A proline sits just where a strand of the target gives way to a loop, with a leucine beside it and a cluster of acidic side chains nearby. The target is an ACT domain-containing protein from Colwelliaceae, possibly one domain of a longer chain, and the binder is a nanobody. All structures and binding effects here are computed, and none has been measured.

Target: MALTLKRLNESFTIHRLSKERDIPDQVFTAPIYFIAKTFNEVSIVLPENIKINSDAIETNWQALEVVGPLDFSLTGILSRIATLLANESISIFAISTFDTDYILVKKEAISAAIETLKLNDYNVIE

Starting nanobody: QVQLQESGGGLVQAGGSLRLSCAASGSPDEPSDNGWYRQAPGKQRELVAVIIDYYPYIADSVKGRFTISRDNAKNTVYLQMDSLRPEDTAVYYCNAVDPKSPRKTYWGQGTQVTVSS

This is the structural model for those sequences.
């Protein structure tokens, strides 16, 4: 079964904050954001137009959302995508939520990532 | 639990048209994302058209000939198939995504479309 991915319109930044910091309030103004707190740090993924102070930042990320069709019995969805992109030397940042997975790639690599996926039986909507 | 029923398939001559319908019952209050897929004998099921976030997307192989639409009041999704070709012969399946559990997809049983030359 061919899965469909959708390229999001936003460009993203990935921030590192210390685990002791409060999340800046402007994060919550974004229409989409991801926050992960681990034992060691806080990671925040934001649309690039939302500016925050952070300990480190990685810029120029584009996102592909897995749209479907999904089924709870499917395994290896992210593993296959990651392997295909790795074979083309494309680094990813992956985020899984209750609803679906997001695959972030650098802006300069997004066209190559989309082409690779289309050649391997994925549908990609831009 | 959502149940999907396709209708509108059949035999048609090349150049003709068909309109497929996919009626949903047992649906939650919210509209779901929907798609049409097809499977010809000996081939994998392939995407034909989807509605995602209320926008239609049509596969390149049928762009310009097929359109997808949704009537939310009737909880029904349509595939309008124009300028049909023998290579469009397949079983056509509709699907719907559960809006409260988007990792869960419901499928219809399929409707046969046969295009004669």
């Amino acid at each position: 079964m061919a899965l469909t991915l959708k390229r999001l319109n936003e460009s993203f930044t990935i921030h590192r904050l210390s685990k002791e910091r409060d999340i800046p309030d402007q994060v919550f103004t974004a229409p989409i954001y991801f926050i992960a707190k681990t034992f060691n740090e806080v990671s925040i993924v934001l649309p690039e137009n939302i500016k925050i102070n952070s300990d480190a930042i990685e810029t120029n990320w584009q996102a592909l959302e897995v749209v479907g069709p999904l089924d709870f019995s499917l395994t290896g969805i992210l593993s296959r995508i990651a392997t295909l992109l790795a074979n083309e030397s494309i680094s990813i940042f992956a985020i899984s939520t209750f609803d679906t997975d997001y695959i972030l790639v650098k802006k300069e690599a997004i066209s190559a990532a989309i082409e690779t996926l289309k050649l391997n039986d994925y549908n990609v909507i831009e | 639990q959502v149940q999907l029923q396709e209708s509108g398939g059949g035999l048609v001559q090349a150049g003709g048209s068909l309109r497929l319908s996919c009626a949903a019952s047992g649906s939650p209050d919210e509209p779901s994302d929907n798609g049409w897929y097809r499977q010809a004998p000996g081939k994998q099921r392939e995407l034909v058209a989807v509605i995602i976030d209320y926008y239609p997307y049509i596969a390149d192989s049928v762009k310009g000939r097929f359109t997808i639409s949704r009537d939310n009041a009737k909880n029904t999704v349509y595939l309008q198939m124009d300028s049909l070709r023998p290579e469009d012969t397949a079983v056509y399946y509709c699907n719907a995504v559960d809006p409260k559990s988007p990792r869960k997809t419901y499928w219809g049983q399929g409707t046969q479309v046969t295009v004669s030359s």

Numbering runs sequentially along each chain, not by an antibody scheme. Each candidate makes swaps in the nanobody and is compared with the parent, the best design so far.

## Candidate 1: methionine and asparagine

Problem: What happens with p.Tyr57Met in CDR2 and p.Lys100Asn in CDR3?

Solution: The pair is predicted to be harmful. In the parent, Tyr57 rests against the target's Ile125, while Lys100 only grazes target Phe98. Losing the ring may matter, but the candidate cannot be placed reliably on the target, so its contacts are unknown.

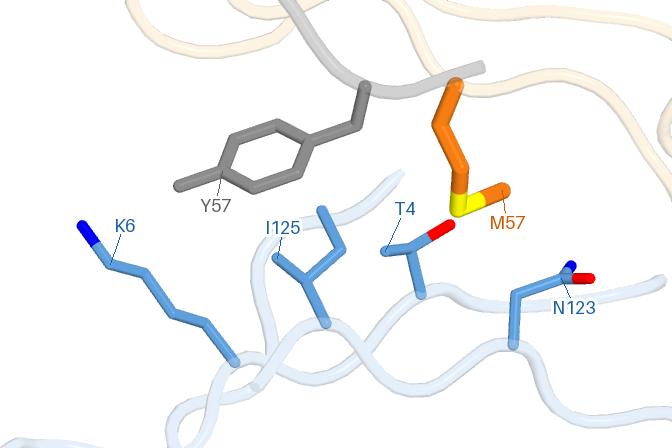
The p.Tyr57Met swap near target Thr4, Lys6, Asn123 and Ile125, with the old side chain gray, the new one orange and target residues blue, as in all close-ups. The close-ups each come from a single predicted structure, whose polar contacts are dashed; the text goes by what most predictions agree on, which may be fewer bonds.

## Candidate 2: glutamate and tryptophan

Problem: How does p.Tyr57Glu fare alongside p.Arg103Trp in CDR3?

Solution: Harm is predicted, and no dependable pose emerges. The parent's Arg103 hydrogen-bonds to the backbone of target Thr97, Phe98 and Thr100 and forms a salt bridge with target Asp101. Tryptophan lacks the charge and cannot donate so many hydrogen bonds, though glutamate beside the target's greasy Ile125 may share the blame.

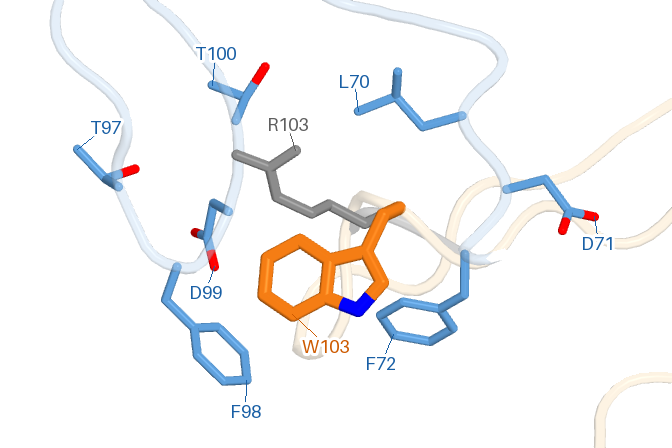
The p.Arg103Trp swap, laid onto the parent's pose, near target Leu70 to Phe72 and Thr97 to Thr100.

## Candidate 3: within CDR2

Problem: What do p.Ile52Pro and p.Tyr57Asn do together?

Solution: They are predicted to be harmful. The parent's Ile52 and Tyr57 cover target Val67 and Ile125 respectively. Both replacements offer less hydrophobic surface, and proline restricts the backbone, but the binding mode is too uncertain to test either explanation.

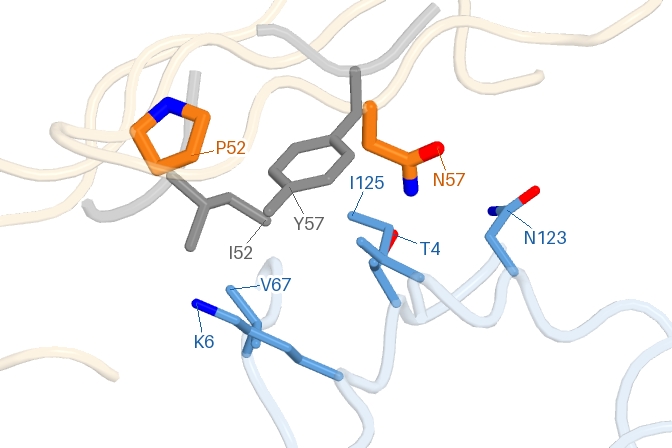
The p.Tyr57Asn and p.Ile52Pro swaps, laid onto the parent's pose, near target Val67, Asn123 and Ile125.

## Candidate 4: both sides of CDR3

Problem: What follows from p.Asn95Arg with p.Lys104Val?

Solution: This combination is predicted to be harmful, leaving no trustworthy pose. The parent's Asn95 and Lys104 merely brush target Pro69 and Leu70 respectively. A long arginine might crowd the proline, but such light contacts do not explain the result.

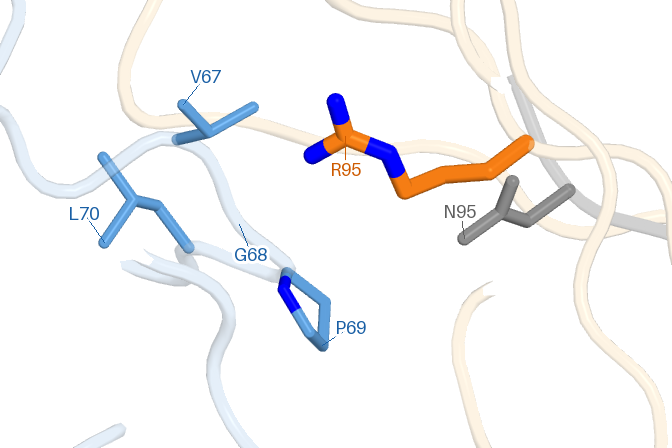
The p.Asn95Arg swap beside target Val67 to Leu70.

## Candidate 5: across CDR2 and CDR3

Problem: What comes of p.Val50Tyr, p.Asp53Glu and p.Tyr57Pro in CDR2, plus p.Ser101Asn in CDR3?

Solution: The set is predicted to be harmful, and the starting design remains the parent. Its Val50, Asp53 and Ser101 lightly touch target Ile125, Lys6 and Phe72 respectively. A new ring at 50 and proline replacing Tyr57 could disturb the fit around the target's Ile125, though no reliable complex shows this.

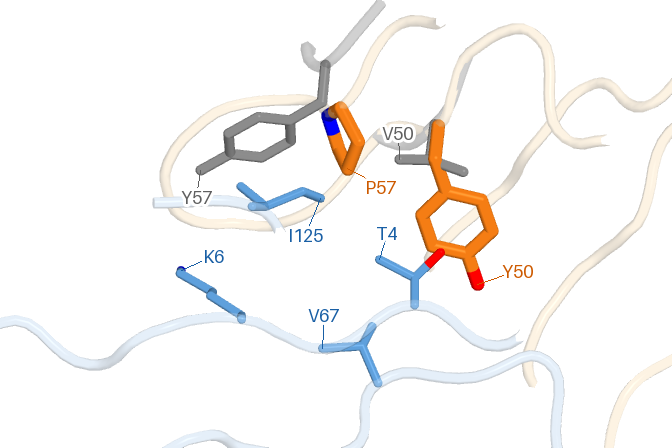
The p.Tyr57Pro and p.Val50Tyr swaps, laid onto the parent's pose, near target Thr4, Lys6, Val67 and Ile125.

## Candidate 6: all three loops

Problem: What about p.Asp33Met in CDR1, p.Ile52Val and p.Tyr57Ser in CDR2, and p.Pro102Lys in CDR3?

Solution: Together they are predicted to be helpful, and this becomes the parent. Asp33 had no lasting contact, whereas Met33 lies across target Thr4, Val67 and Gly68, a largely nonpolar patch suited to its flexible side chain. Val52 meets target Ile125 instead of Val67. Ser57 still touches that isoleucine and adds a hydrogen bond to target Asn123.

Pro102 simply leaned on target Asp99. Lys102 forms a salt bridge with target Glu65 and a backbone-to-backbone hydrogen bond with that aspartate. The binder's Arg103 also gains a backbone bond to target Asp99, while its Thr105 loses one to target Leu70. No single swap can claim the credit.

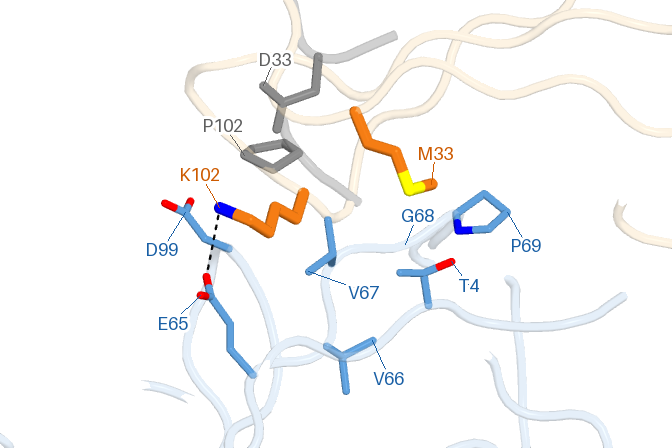
The p.Pro102Lys and p.Asp33Met swaps near target Thr4, Glu65 to Pro69 and Asp99.

## Candidate 7: neighbors in CDR3

Problem: How does the new parent respond to p.Lys102Met and p.Arg103Ser?

Solution: The change is predicted to be very harmful, with no credible pose. Neither replacement can form the parent's salt bridges to target Glu65 and Asp101. Serine is probably also too short to reach the target backbone that arginine holds.

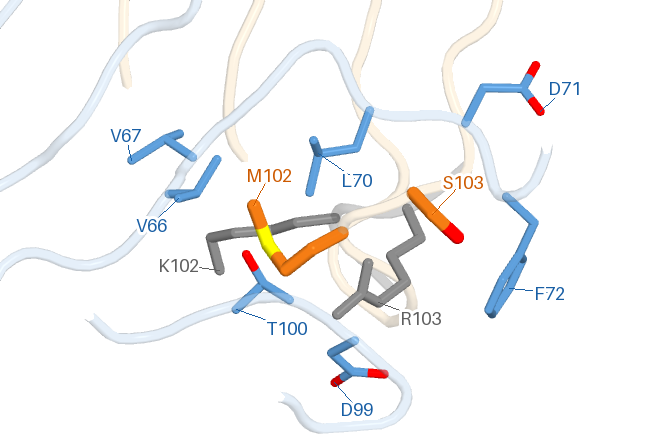
The p.Arg103Ser and p.Lys102Met swaps, laid onto the parent's pose, near target Val67, Leu70, Asp99 and Thr100.

## Candidate 8: glutamines and more

Problem: What is the effect of p.Ser57Arg, p.Lys102Gln, p.Arg103Gln and p.Thr105Ile?

Solution: These swaps are predicted to be severely harmful, and the pose is unresolved. Glutamine can hydrogen-bond but cannot replace the charges facing the target's acids. Isoleucine also lacks the hydroxyl of Thr105, which bonds to target Leu70's backbone, and arginine is much bulkier than Ser57 beside target Asn123. Any of these could contribute.

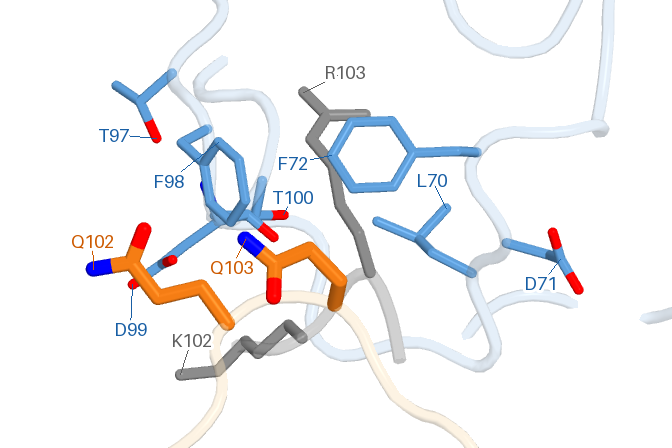
The p.Arg103Gln and p.Lys102Gln swaps, laid onto the parent's pose, near target Leu70 to Phe72 and Thr97 to Thr100.

## Candidate 9: two asparagines

Problem: What do p.Ser101Asn and p.Thr105Asn bring to CDR3?

Solution: The pair is predicted to be very helpful and is carried forward. Ser101 only skimmed target Phe98 and Asp99, but Asn101 settles against the phenylalanine and makes a backbone hydrogen bond with the aspartate. Asn105 keeps threonine's contact with target Pro69 and its bond to target Leu70's backbone. The binder's Asn95 now rests on that proline too, while its Lys102 leaves target Val67.

A snugger CDR3 may explain the gain. Candidate 5 also had Asn101, so a setback does not condemn every swap in it.

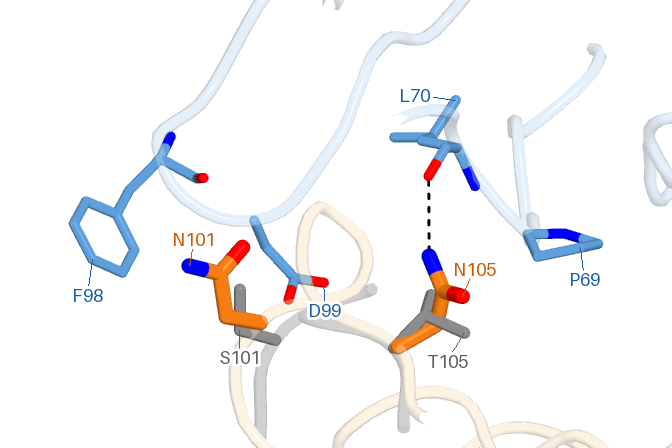
The p.Thr105Asn and p.Ser101Asn swaps near target Pro69, Leu70, Phe98 and Asp99.

## Candidate 10: arginine and proline

Problem: Where do p.Ser57Arg and p.Asn95Pro lead?

Solution: They are predicted to be strongly harmful, with no settled binding mode. The parent's Ser57 touches target Ile125, and its Asn95 touches target Pro69. Arginine may fit poorly, or proline may distort the base of CDR3.

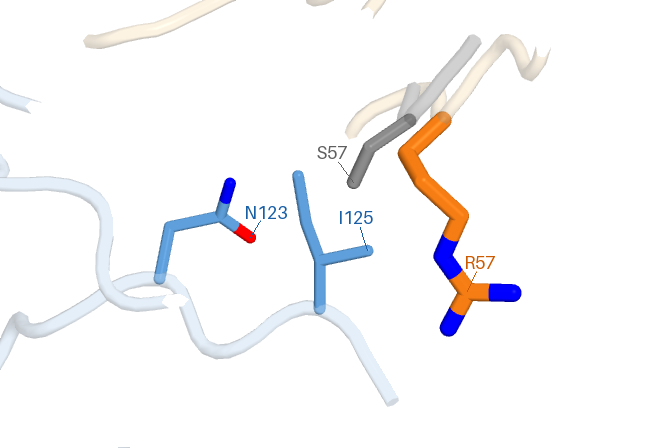
The p.Ser57Arg swap, laid onto the parent's pose, near target Asn123 and Ile125.

## Candidate 11: across CDR1 and CDR3

Problem: How do p.Asp29Ser and p.Ser32Ala in CDR1 combine with p.Lys100Ala and p.Lys102Pro?

Solution: The group is predicted to be very harmful and cannot be positioned with confidence. The parent's Asp29, Ser32 and Lys100 make little or no contact, but its Lys102 now forms salt bridges with target Glu65 and Asp99, plus backbone bonds to the latter. Proline has neither a charge nor a backbone NH, making it the likeliest cause.

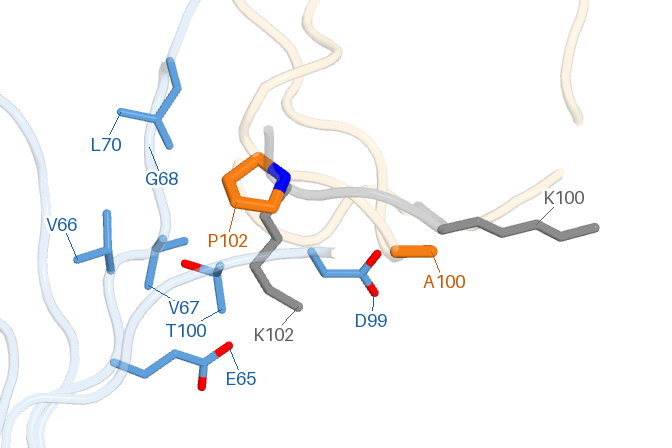
The p.Lys102Pro and p.Lys100Ala swaps near target Glu65 to Gly68, Asp99 and Thr100.

## Candidate 12: aspartate and isoleucine

Problem: What results from p.Ser57Asp with p.Val97Ile in CDR3?

Solution: These modest swaps are predicted to be highly harmful. Locally they look attractive: Asp57 keeps target Ile125 and hydrogen-bonds to target Asn123, while Ile97 presses on target Gly68 and Pro69, which valine only brushed. However, the binder's Met33 loses that glycine, and its Asn101 and Lys102 each lose a backbone hydrogen bond with target Asp99. Extra bulk may displace the neighbors, or the new negative charge may be unwelcome.

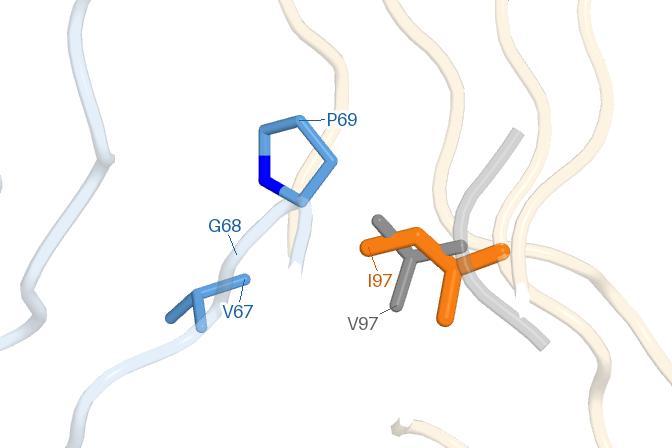
The p.Val97Ile swap beside target Val67, Gly68 and Pro69.

## Candidate 13: CDR1 and late CDR3

Problem: What do p.Pro28Leu, p.Ser32Ala, p.Lys104Ile and p.Asn105Ser change?

Solution: They are predicted to be harmless, with no clear gain, so the parent stays. Binder positions 28 and 104 have no persistent contact before or after, and Ala32 just reaches target Val67. Ser105 preserves the contact with target Pro69 and the bond to target Leu70's backbone, suggesting that several small polar residues can serve here.

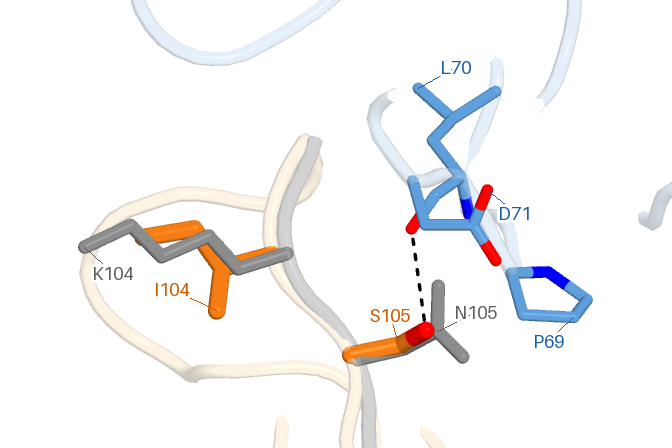
The p.Asn105Ser and p.Lys104Ile swaps near target Pro69, Leu70 and Asp71.

## Candidate 14: leucine and arginine

Problem: How does the design take p.Tyr55Leu in CDR2 and p.Pro99Arg in CDR3?

Solution: The pair is predicted to be helpful, giving a new parent. Neither position consistently touches the target before or after, and the binder's Asn101 even loses its backbone bond with target Asp99. The contacts do not explain the gain, though loop shape or added positive charge could play a part.

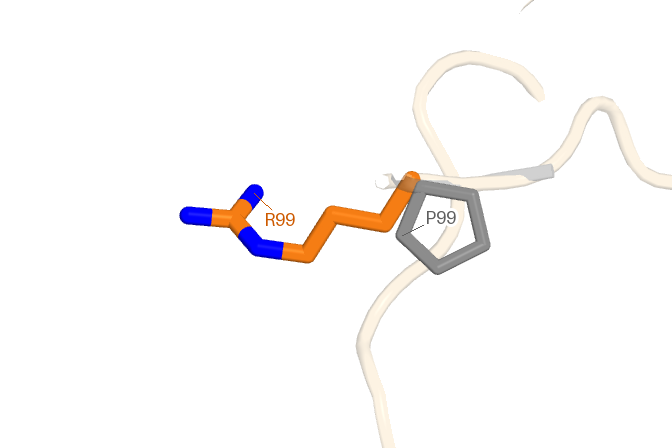
The p.Pro99Arg swap, with no target residue close enough to draw.

## Candidate 15: valine and glycine

Problem: What happens with p.Met33Val and p.Val97Gly?

Solution: The swaps are predicted to be very harmful. Val33 keeps target Val67 but loses methionine's reach to target Thr4 and Gly68. Gly97 gives up valine's contact with target Pro69. The binder's Leu47 also loses target Ala2, and its Lys102 loses a backbone bond with target Asp99. Val52 in the binder gains target Val67, and Arg103 gains backbone bonds to target Asp71 and Phe72, but these apparently cannot offset the lost packing.

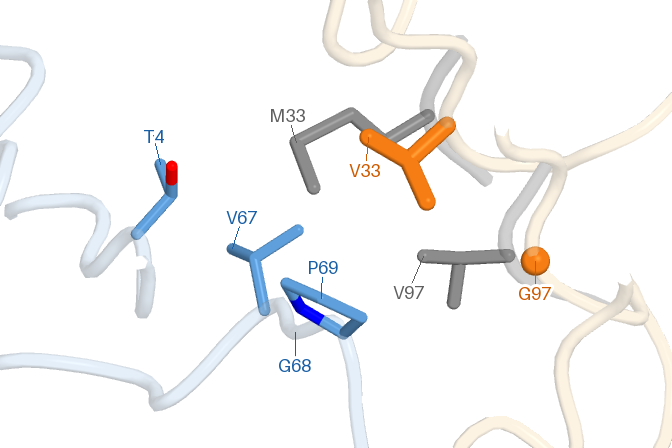
The p.Met33Val and p.Val97Gly swaps near target Thr4, Val67, Gly68 and Pro69.

## What this target wants

Candidate 14 is the best design overall, combining its swaps with those of candidates 6 and 9. It is predicted to be far better than the start, and its interface is modelled with confidence.

Final nanobody: QVQLQESGGGLVQAGGSLRLSCAASGSPDEPSMNGWYRQAPGKQRELVAVIVDYLPSIADSVKGRFTISRDNAKNTVYLQMDSLRPEDTAVYYCNAVDRKNKRKNYWGQGTQVTVSS

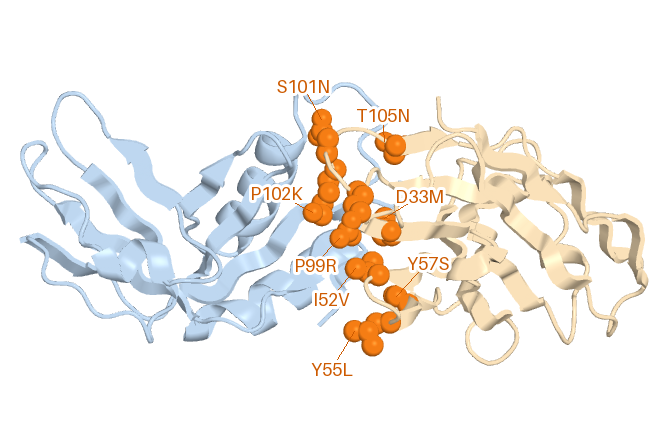
The final complex, with the target pale blue, the binder pale orange and side chains that differ from the start as orange spheres.

The predictions favor long, positively charged side chains at the tip of CDR3. Lys102 pairs with target Glu65 and Asp99, while Arg103 pairs with target Asp101 and hydrogen-bonds to the adjoining loop backbone. Beside them, Asn101 lies against target Phe98.

They also favor close packing around the target's Pro69, supplied by the binder's Tyr37, Asn95, Val97, Trp107 and a small polar residue at 105. Nearby, the long, nonpolar Met33 spans target Thr4, Val67 and Gly68. In CDR2, compact Val52 and Ser57 meet target Ile125, the serine can bond to target Asn123, and Asp53 forms a salt bridge with target Lys6.

The predictions disfavor removing the charge at binder position 102 or 103, shortening Met33, resizing Val97, replacing Asn95 with arginine or proline, and putting a charge at 57. Each was tried only alongside other swaps, so these cautions remain inferences.